Interviewer: The target is a MerR family transcriptional regulator from Bacteroidota: MRDRVLVSVNEIMIHHQLDDTFINQVENYQLVSFVIKNSQKFIIADEMPRMEKIIRLHYDLDINMEGIEVIKNMLDRMEALQDEVRKLQNRLNIYE

The starting antibody Fv, numbered sequentially along each chain, is: VH: EVQLVESGGGLVKPGGSLKLSCAASGFNISDYYMSWVRQTPEKRLEWVAMIILEEGEKYYPDSVKGRFTISRDNAKNTLYLQMSSLRSEDTAMYYCARGPLVGLFEYWGQGTLVTVSA VL: DIQMTQSPASQSASLGESVTITCLASQTVGHSLAWYQQKPGKSPQLLIYAADFLADGVPSRFSGSGSGTKFSFKISSLQAEDFVSYYCQQYNSRSLTFGGGTKLEIK

The two are predicted to dock like this:
């Protein structure tokens, strides 16, 4: 069932004082997953921590969107390595 | 109604060039993310070009970067794919596609076949 | 590039049965995963995006699940028109990649 909580992009923009230019850049760089419902954009609530991190990187640390894309790609690759380590540890636990 | 019609496919020798066209109707191509996606004879789907909104930044996978160029003519409402230095592995059915979000392909044309062989 | 490993490559099933198709990503794609249906001689058609959101007009017997690196696509109560090919596709980055596809065949 599709019971996921959606957060309105318009409400995110009001709460964090964001403009359309920033949202368009987040979309163009595919930094979070958007959903379209009734011709309006939403973010899955599970992705709000990522969205808030992107906001911090851009506005608090003055990292441009190209830098944020690099950071996202590095974090995604790190998660893949961490998952491989977890799989290998699980294989070792079978022999213990 | 939204329609995408590809043309310009054909037989070409390795090293050759070909320009594909995608005529759009029912919407303005300047308002949407437009892409080219190909399907090989082995039925693999491969994205080969994307043009995004605003300044029209263009993105390609490494397999075609430097050889393929996506462009659009907003006055003619037409998307193009200029292909050069063609190789046999470029043989495929080429589709243009429109998505409501970056990287999604909601509407597809019927495709145009490109065959690269000696 | 993010590699998408789709399994199985082919699947046989009977009318009214349920089937599940799996895609594994080489690194996290978050929720940015789509599923397409392709009928013979036709272009692909978007069924699901954002892992589990049905595109407009798609029957409810189609469903998706998963996040991160492992995703599932399920067809409940198979209809005759469902015995065609299916592809997953990640859009977590501007380097878009598809799974190898699954051909669903009637037993």
């Amino acid at each position: 069932m599709r019971d996921r909580v959606l957060v309105s992009v318009n409400e995110i923009m009001i709460h964090h004082q964001l403009d359309d230019t920033f949202i368009n850049q987040v979309e163009n760089y595919q930094l979070v997953s958007f959903v379209i419902k009734n011709s309006q954009k939403f973010i899955i609530a599970d992705e709000m921590p990522r969205m808030e991190k992107i906001i911090r990187l851009h506005y608090d640390l003055d990292i441009n969107m190209e830098g944020i894309e690099v950071i996202k790609n590095m974090l995604d690759r790190m998660e893949a390595l961490q998952d491989e380590v977890r799989k290998l540890q699980n294989r070792l636990n079978i022999y213990e | 109604e939204v329609q995408l019609v590809e043309s310009g496919g054909g037989l070409v020798k390795p090293g050759g060039s070909l320009k594909l066209s995608c005529a759009a109707s029912g919407f303005n191509i300047s308002d949407y993310y437009m892409s080219w996606v190909r399907q090989t004879p082995e039925k693999r789907l491969e994205w080969v070009a994307m043009i995004i909104l605003e300044e029209g930044e263009k993105y390609y996978p490494d397999s075609v970067k430097g050889r393929f160029t996506i462009s659009r003519d907003n006055a003619k409402n037409t998307l193009y794919l200029q292909m050069s230095s063609l190789r046999s592995e470029d043989t495929a059915m080429y589709y243009c596609a429109r998505g409501p979000l970056v990287g999604l392909f909601e509407y597809w044309g019927q495709g145009t076949l490109v065959t690269v062989s000696a | 590039d993010i590699q998408m490993t789709q399994s199985p490559a082919s699947q046989s099933a009977s009318l009214g049965e349920s089937v599940t198709i799996t895609c594994l990503a080489s690194q996290t794609v978050g929720h940015s995963l789509a599923w397409y249906q392709q009928k013979p001689g036709k272009s692909p058609q978007l069924l699901i995006y954002a892992a589990d959101f049905l595109a407009d007009g798609v029957p409810s017997r189609f469903s998706g699940s998963g996040s991160g690196t492992k995703f599932s696509f399920k067809i409940s109560s198979l209809q005759a028109e469902d015995f065609v090919s299916y592809y997953c596709q990640q859009y977590n980055s501007r380097s878009l990649t598809f799974g190898g596809g699954t051909k669903l065949e009637i037993k």

Designer: Every structure and binding outcome here is computed rather than measured.

Interviewer: Does the variant with light H31N, N92S and L96P lose affinity?

Designer: Yes, predicted affinity drops. Light H31 hydrogen-bonds to target R4 and E47, and light N92 to target K72 and D76. The antibody now sits differently, and none of the three new residues keeps a steady contact.

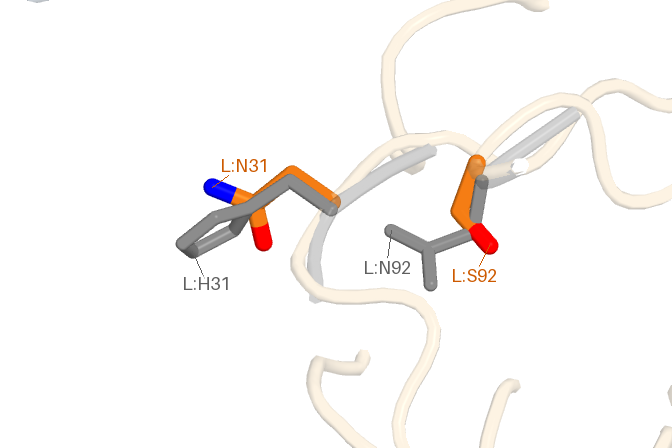
Light H31N and N92S, with the old binder overlaid on the new pose, old side chains gray, new ones orange, and no target residues (otherwise blue) within range. The close-ups each come from a single predicted structure, whose polar contacts are dashed; a bond that most other predictions lack is treated as absent in the text.

Interviewer: With heavy P100E and light N92S, does the binder hold on any differently?

Designer: Yes, its predicted hold is far weaker, with no reliable placement. Heavy P100 originally rests against target I36, a hydrophobic neighbor that may suit glutamate poorly, though this round cannot separate the substitutions.

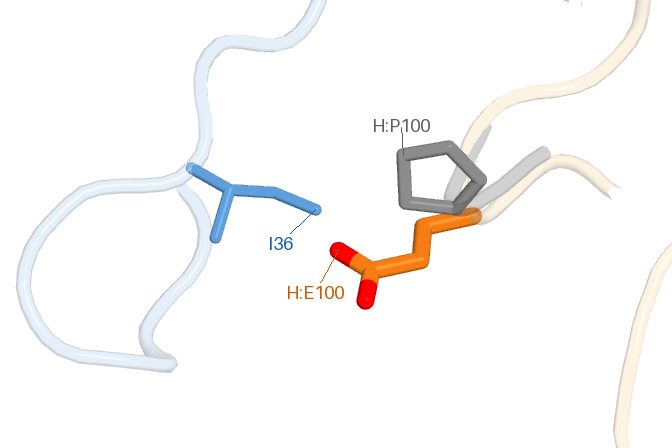
Heavy P100E overlaid on the earlier pose, beside target I36.

Interviewer: Evaluate light D52F and S93L: better, worse or equivalent?

Designer: Far worse, as modelled, and the pose is uncertain. Phenylalanine cannot reproduce light D52's salt bridge to target R4. Light S93 bonds to target Q30 through its backbone, so leucine's effect is less clear.

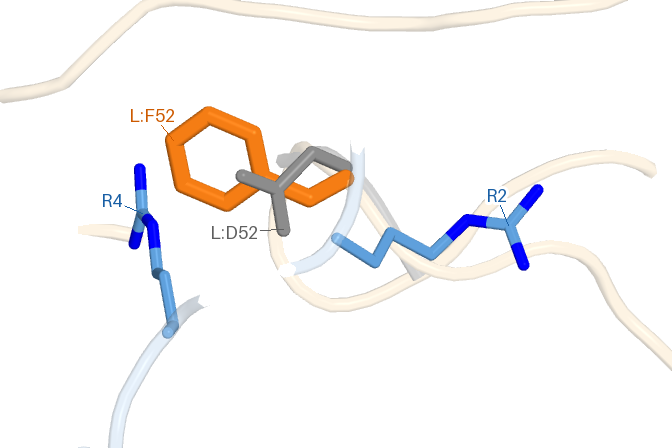
Light D52F overlaid on the earlier pose, with target R2 and R4.

Interviewer: Do light T28K, L54Q and R94W cost affinity?

Designer: Yes, a large loss is predicted, without a dependable pose. Tryptophan removes the charge pairing light R94 with target E69, a plausible cause. Light T28 originally touches target D76 and E79, while light L54 has no steady partner.

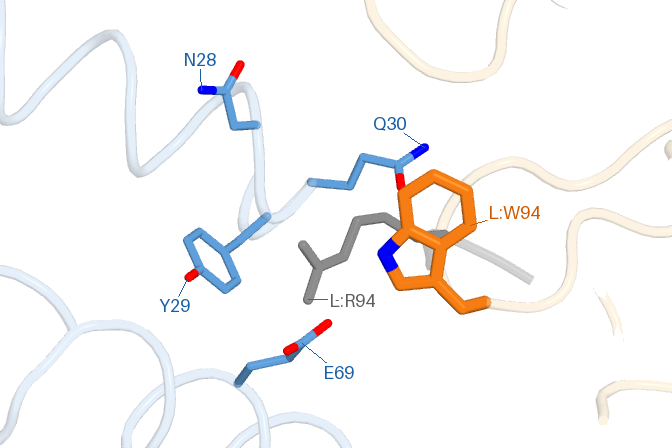
Light R94W overlaid on the earlier pose, near target Y29 and E69.

Interviewer: Do light H31S and N92S change the hold?

Designer: Yes, it is predicted to weaken greatly, in a different pose. Light S31 loses histidine's contacts with target R4, I44 and E47, and light S92 only grazes target K72. Serine may be too short to replace that ring.

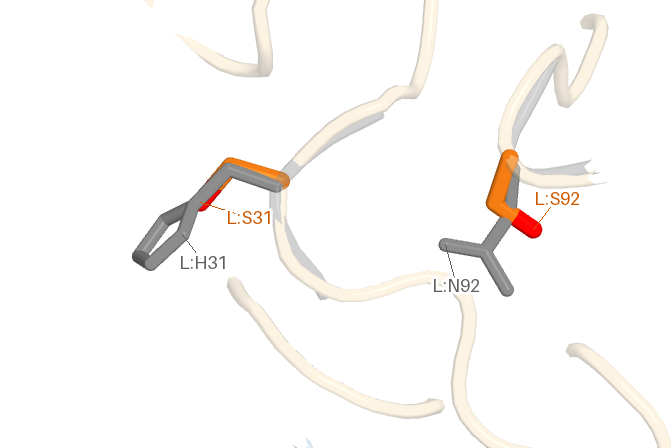
Light H31S and N92S, with the old binder overlaid on the new pose.

Interviewer: How do light H31S and S95P rate?

Designer: Far worse in prediction, with no settled pose. Light S95 has no steady contact to lose, so suspicion again falls on removing the histidine, although proline could also distort its loop.

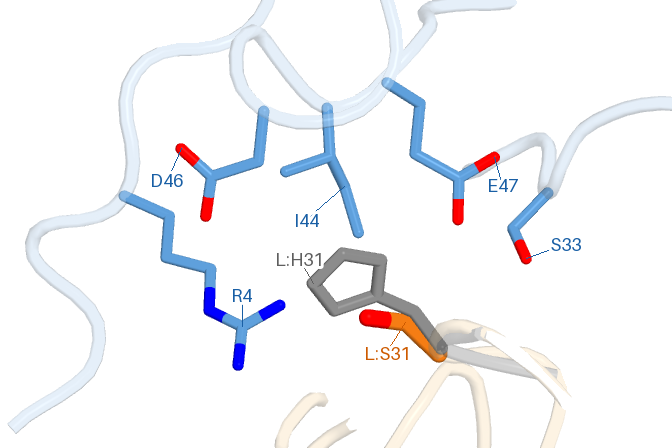
Light H31S overlaid on the earlier pose, with target R4, I44 and E47.

Interviewer: Is affinity lost with heavy P100L plus light T28K and L54Y?

Designer: Yes, computed affinity falls sharply. Heavy L100 meets target V35 and I36, light K28 pairs with target D83, and light Y54 touches target M1. But the pose shifts, and light H31 loses its side-chain hydrogen bonds and its packing against target I44, perhaps outweighing those gains.

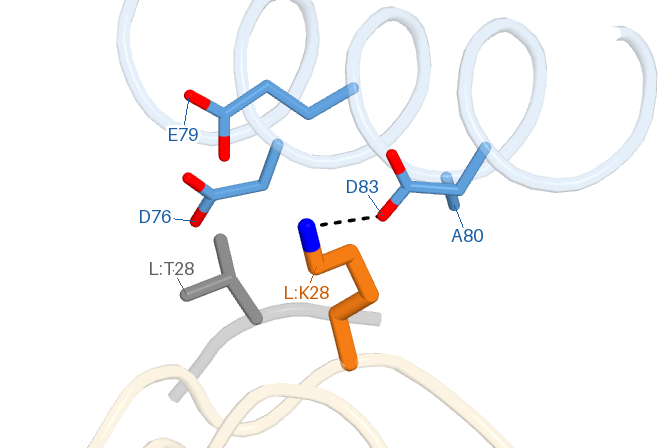
Light T28K with target D76, E79, A80 and D83.

Interviewer: If we swap in heavy V102S with light H31S and N92S, does the grip change?

Designer: Yes, the predicted grip is much poorer, and no clear pose emerges. Heavy V102 originally lies against target E27 and Q30, but the light pair already does badly without this substitution, so its effect is hidden.

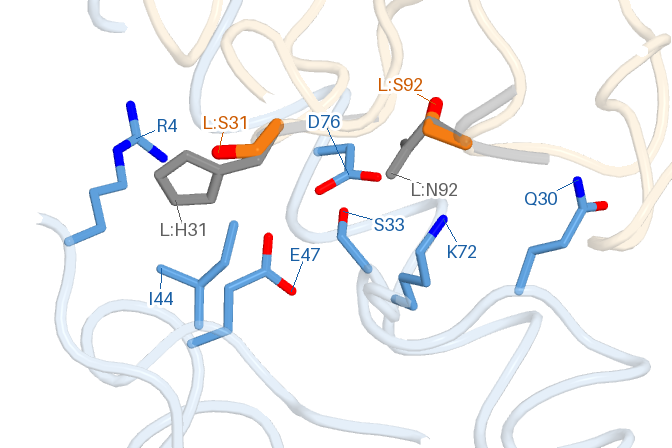
Light H31S and N92S overlaid on the earlier pose, with target R4, E47, K72 and D76.

Interviewer: Heavy V102G and light Y91A: better, worse or equivalent?

Designer: Far worse by prediction, with uncertain placement. Both original residues bond to target Q30 through their backbones. Trimming their side chains may loosen the loops presenting those bonds.

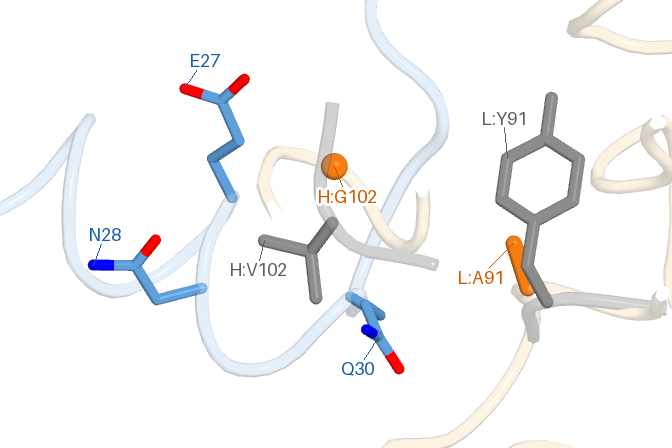
Heavy V102G and light Y91A with target E27, N28 and Q30.

Interviewer: Does heavy V102S with light H31Y lose affinity?

Designer: No, it gains predicted affinity and becomes the running best. Light Y31 spreads across target R4, I44, D46 and E47, hydrogen-bonding to D46. Heavy S102 adds a side-chain bond to target Q30 and a backbone bond to E27, although light Y91 and S93 lose their bonds to that glutamine. Both new hydroxyls seem suited to these polar surroundings, but neither can claim sole credit.

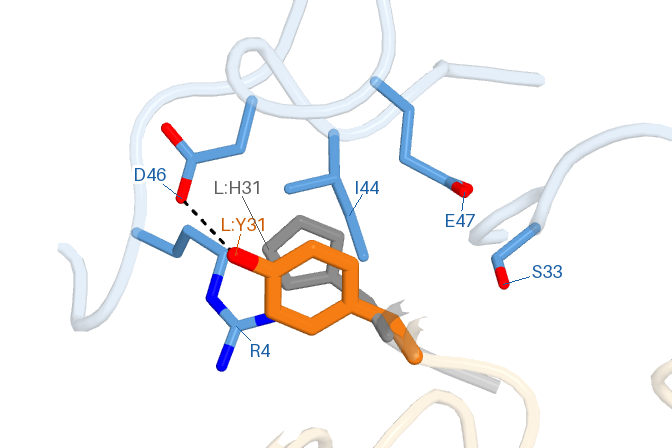
Light H31Y with target R4, I44, D46 and E47.

Interviewer: On that design, do light S32F, F53M and Y91Q alter the hold?

Designer: Yes, the modelled hold is far weaker and the pose unresolved. Phenylalanine cannot make light S32's side-chain bond to target S33 and may crowd it. Methionine may also cover target L6, V35 and I44 less well than light F53's ring.

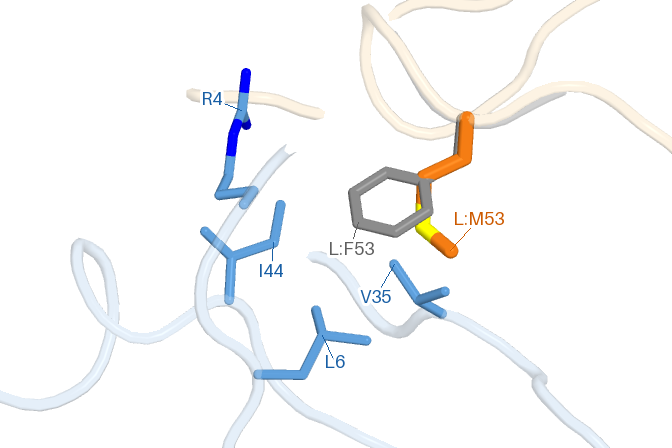
Light F53M overlaid on the earlier pose, with target R4, L6, V35 and I44.

Interviewer: Evaluate heavy I52E and E106D with light N92S.

Designer: About equivalent in prediction, so the running best stays. Heavy E52 still touches target N28, and heavy 106 has no steady contact either way. Light S92 loses target D76 but keeps K72, suggesting that its companions drive much of the earlier losses.

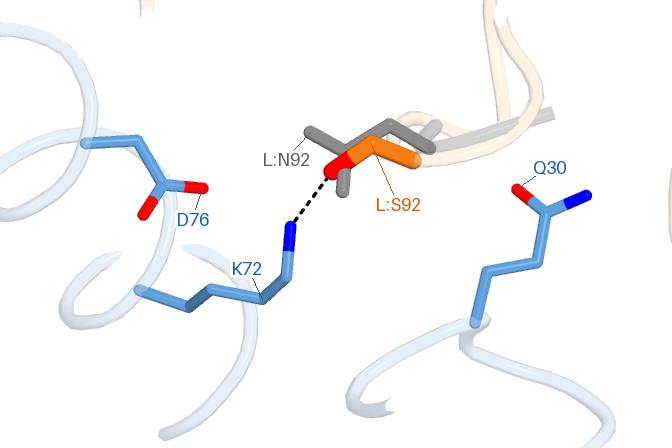
Light N92S with target Q30, K72 and D76.

Interviewer: Do light F53W, N92R and R94W reduce affinity?

Designer: Yes, predicted affinity drops steeply and the pose shifts. Light R92 gains salt bridges to target E47 and D76, but light W94 loses the bridge to target E69, and light W53 leaves target R4 and I44. The bulky tryptophans may be responsible.

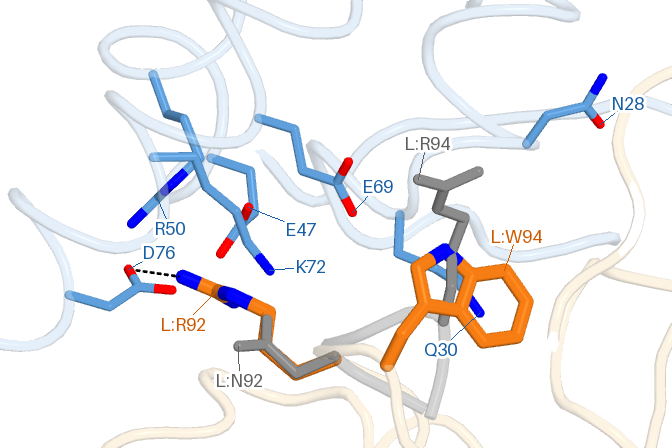
Light N92R and R94W with target Q30, E47, E69 and D76.

Interviewer: Does the binder hold differently with light S32N and Y91F?

Designer: Yes, it is expected to hold less well. Light N32 keeps a side-chain bond to target S33 but loses the backbone one, and light N92 loses a bond to target K72. Light 91 still just brushes target Q30, so those lost bonds seem likelier causes.

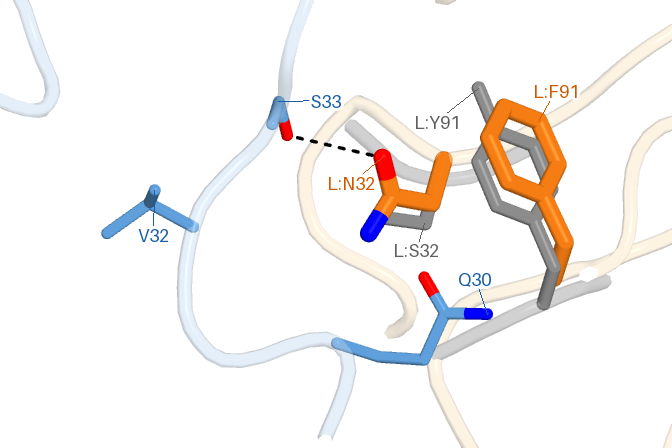
Light S32N and Y91F with target Q30, V32 and S33.

Interviewer: Heavy I52Q and light G30R: better, worse or equivalent?

Designer: A better predicted binder, and both carry forward. Where glycine has no steady contact, light R30 forms salt bridges with target E47 and D76 and bonds to the backbone of target L31. Heavy Q52 adds a hydrogen bond to target N28. Together these apparently outweigh the arginine's closeness to positive target R50 and K72, and some lost light F53 packing.

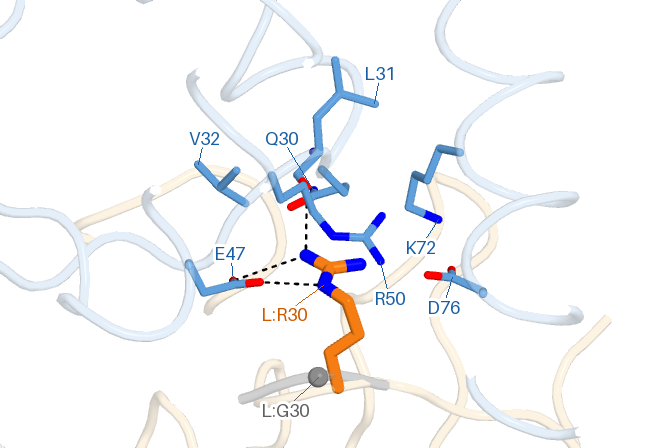
Light G30R with target L31, E47, R50, K72 and D76.

Interviewer: Do heavy Y33N and L53F with light Y91F lose affinity?

Designer: No, predicted affinity is roughly preserved, and the running best stands. Heavy N33 gives up tyrosine's packing but retains a hydrogen bond to target N28, which may be what matters. Both phenylalanines only skim the target.

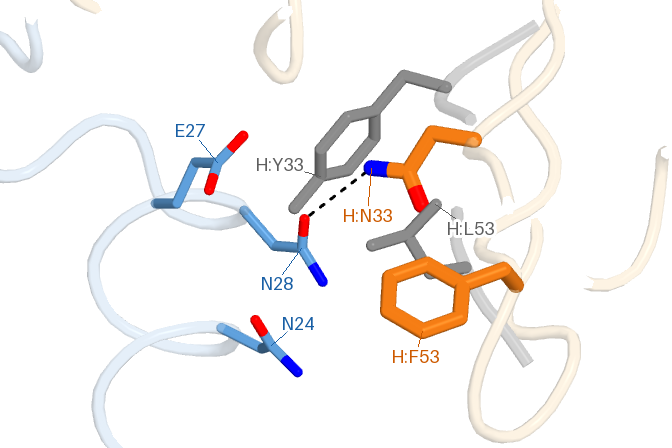
Heavy Y33N and L53F with target N24, E27 and N28.

Interviewer: Do heavy L53I and light Y91D change the grip?

Designer: Not really, as modelled, so neither is kept. Heavy 53 loses only a glancing touch on target N24, and light 91 remains marginal at target Q30, which may explain the tolerance.

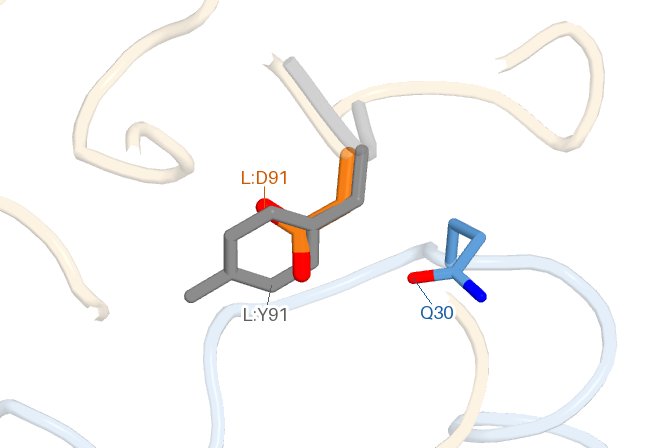
Light Y91D with target Q30.

Interviewer: Evaluate heavy E54S with light A51L and N92R.

Designer: Better in prediction, making a new running best. Light R92 turns a hydrogen bond with target D76 into a salt bridge and takes over light R30's bond to the backbone of target L31, despite nearby target R50 and K72. Light R30 gains a bridge to target E79. Heavy S54 and light L51 make only faint contact, so the arginine is the likeliest contributor, though it is not isolated. Unlike its earlier appearance, it comes with light F53 and R94 intact.

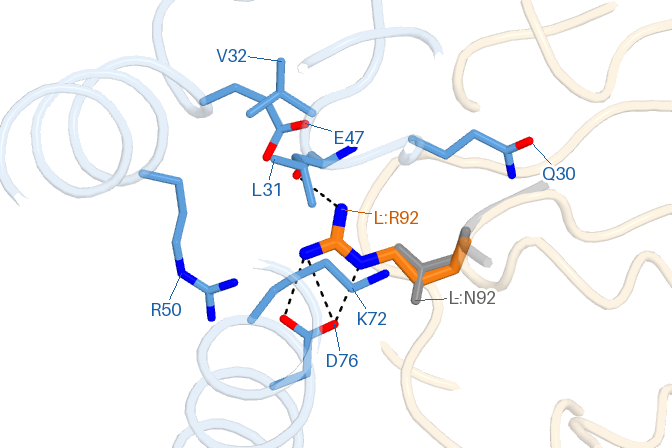
Light N92R with target L31, R50, K72 and D76.

Interviewer: Which design is best overall?

Designer: That one, predicted to bind far better than the start. It carries heavy I52Q, E54S and V102S, and light G30R, H31Y, A51L and N92R: VH: EVQLVESGGGLVKPGGSLKLSCAASGFNISDYYMSWVRQTPEKRLEWVAMIQLSEGEKYYPDSVKGRFTISRDNAKNTLYLQMSSLRSEDTAMYYCARGPLSGLFEYWGQGTLVTVSA VL: DIQMTQSPASQSASLGESVTITCLASQTVRYSLAWYQQKPGKSPQLLIYALDFLADGVPSRFSGSGSGTKFSFKISSLQAEDFVSYYCQQYRSRSLTFGGGTKLEIK

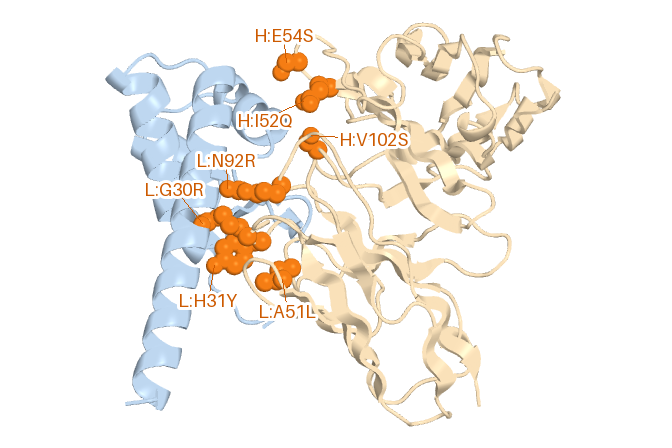
The final complex, with the target pale blue, the binder pale orange and substituted side chains as orange spheres.

Interviewer: What does this target want from a binder?

Designer: The predictions favor arginines at light 30, 92 and 94 facing target E47, E79, D76 and E69, and aspartate at light 52 facing target R4. They favor tyrosine at light 31 over target I44 and D46, with light Y49, light F53 and heavy L101 covering the hydrophobic strand residues. Hydrogen-bonding side chains suit heavy 33, 52 and 102, around target E27, N28 and Q30.

They disfavor combinations that shrink light 31, enlarge light 32, replace heavy P100 or light F53, put lysine at light 28, or remove the charge at light 52 or 94. Since substitutions always come in groups, each single-position preference remains an inference.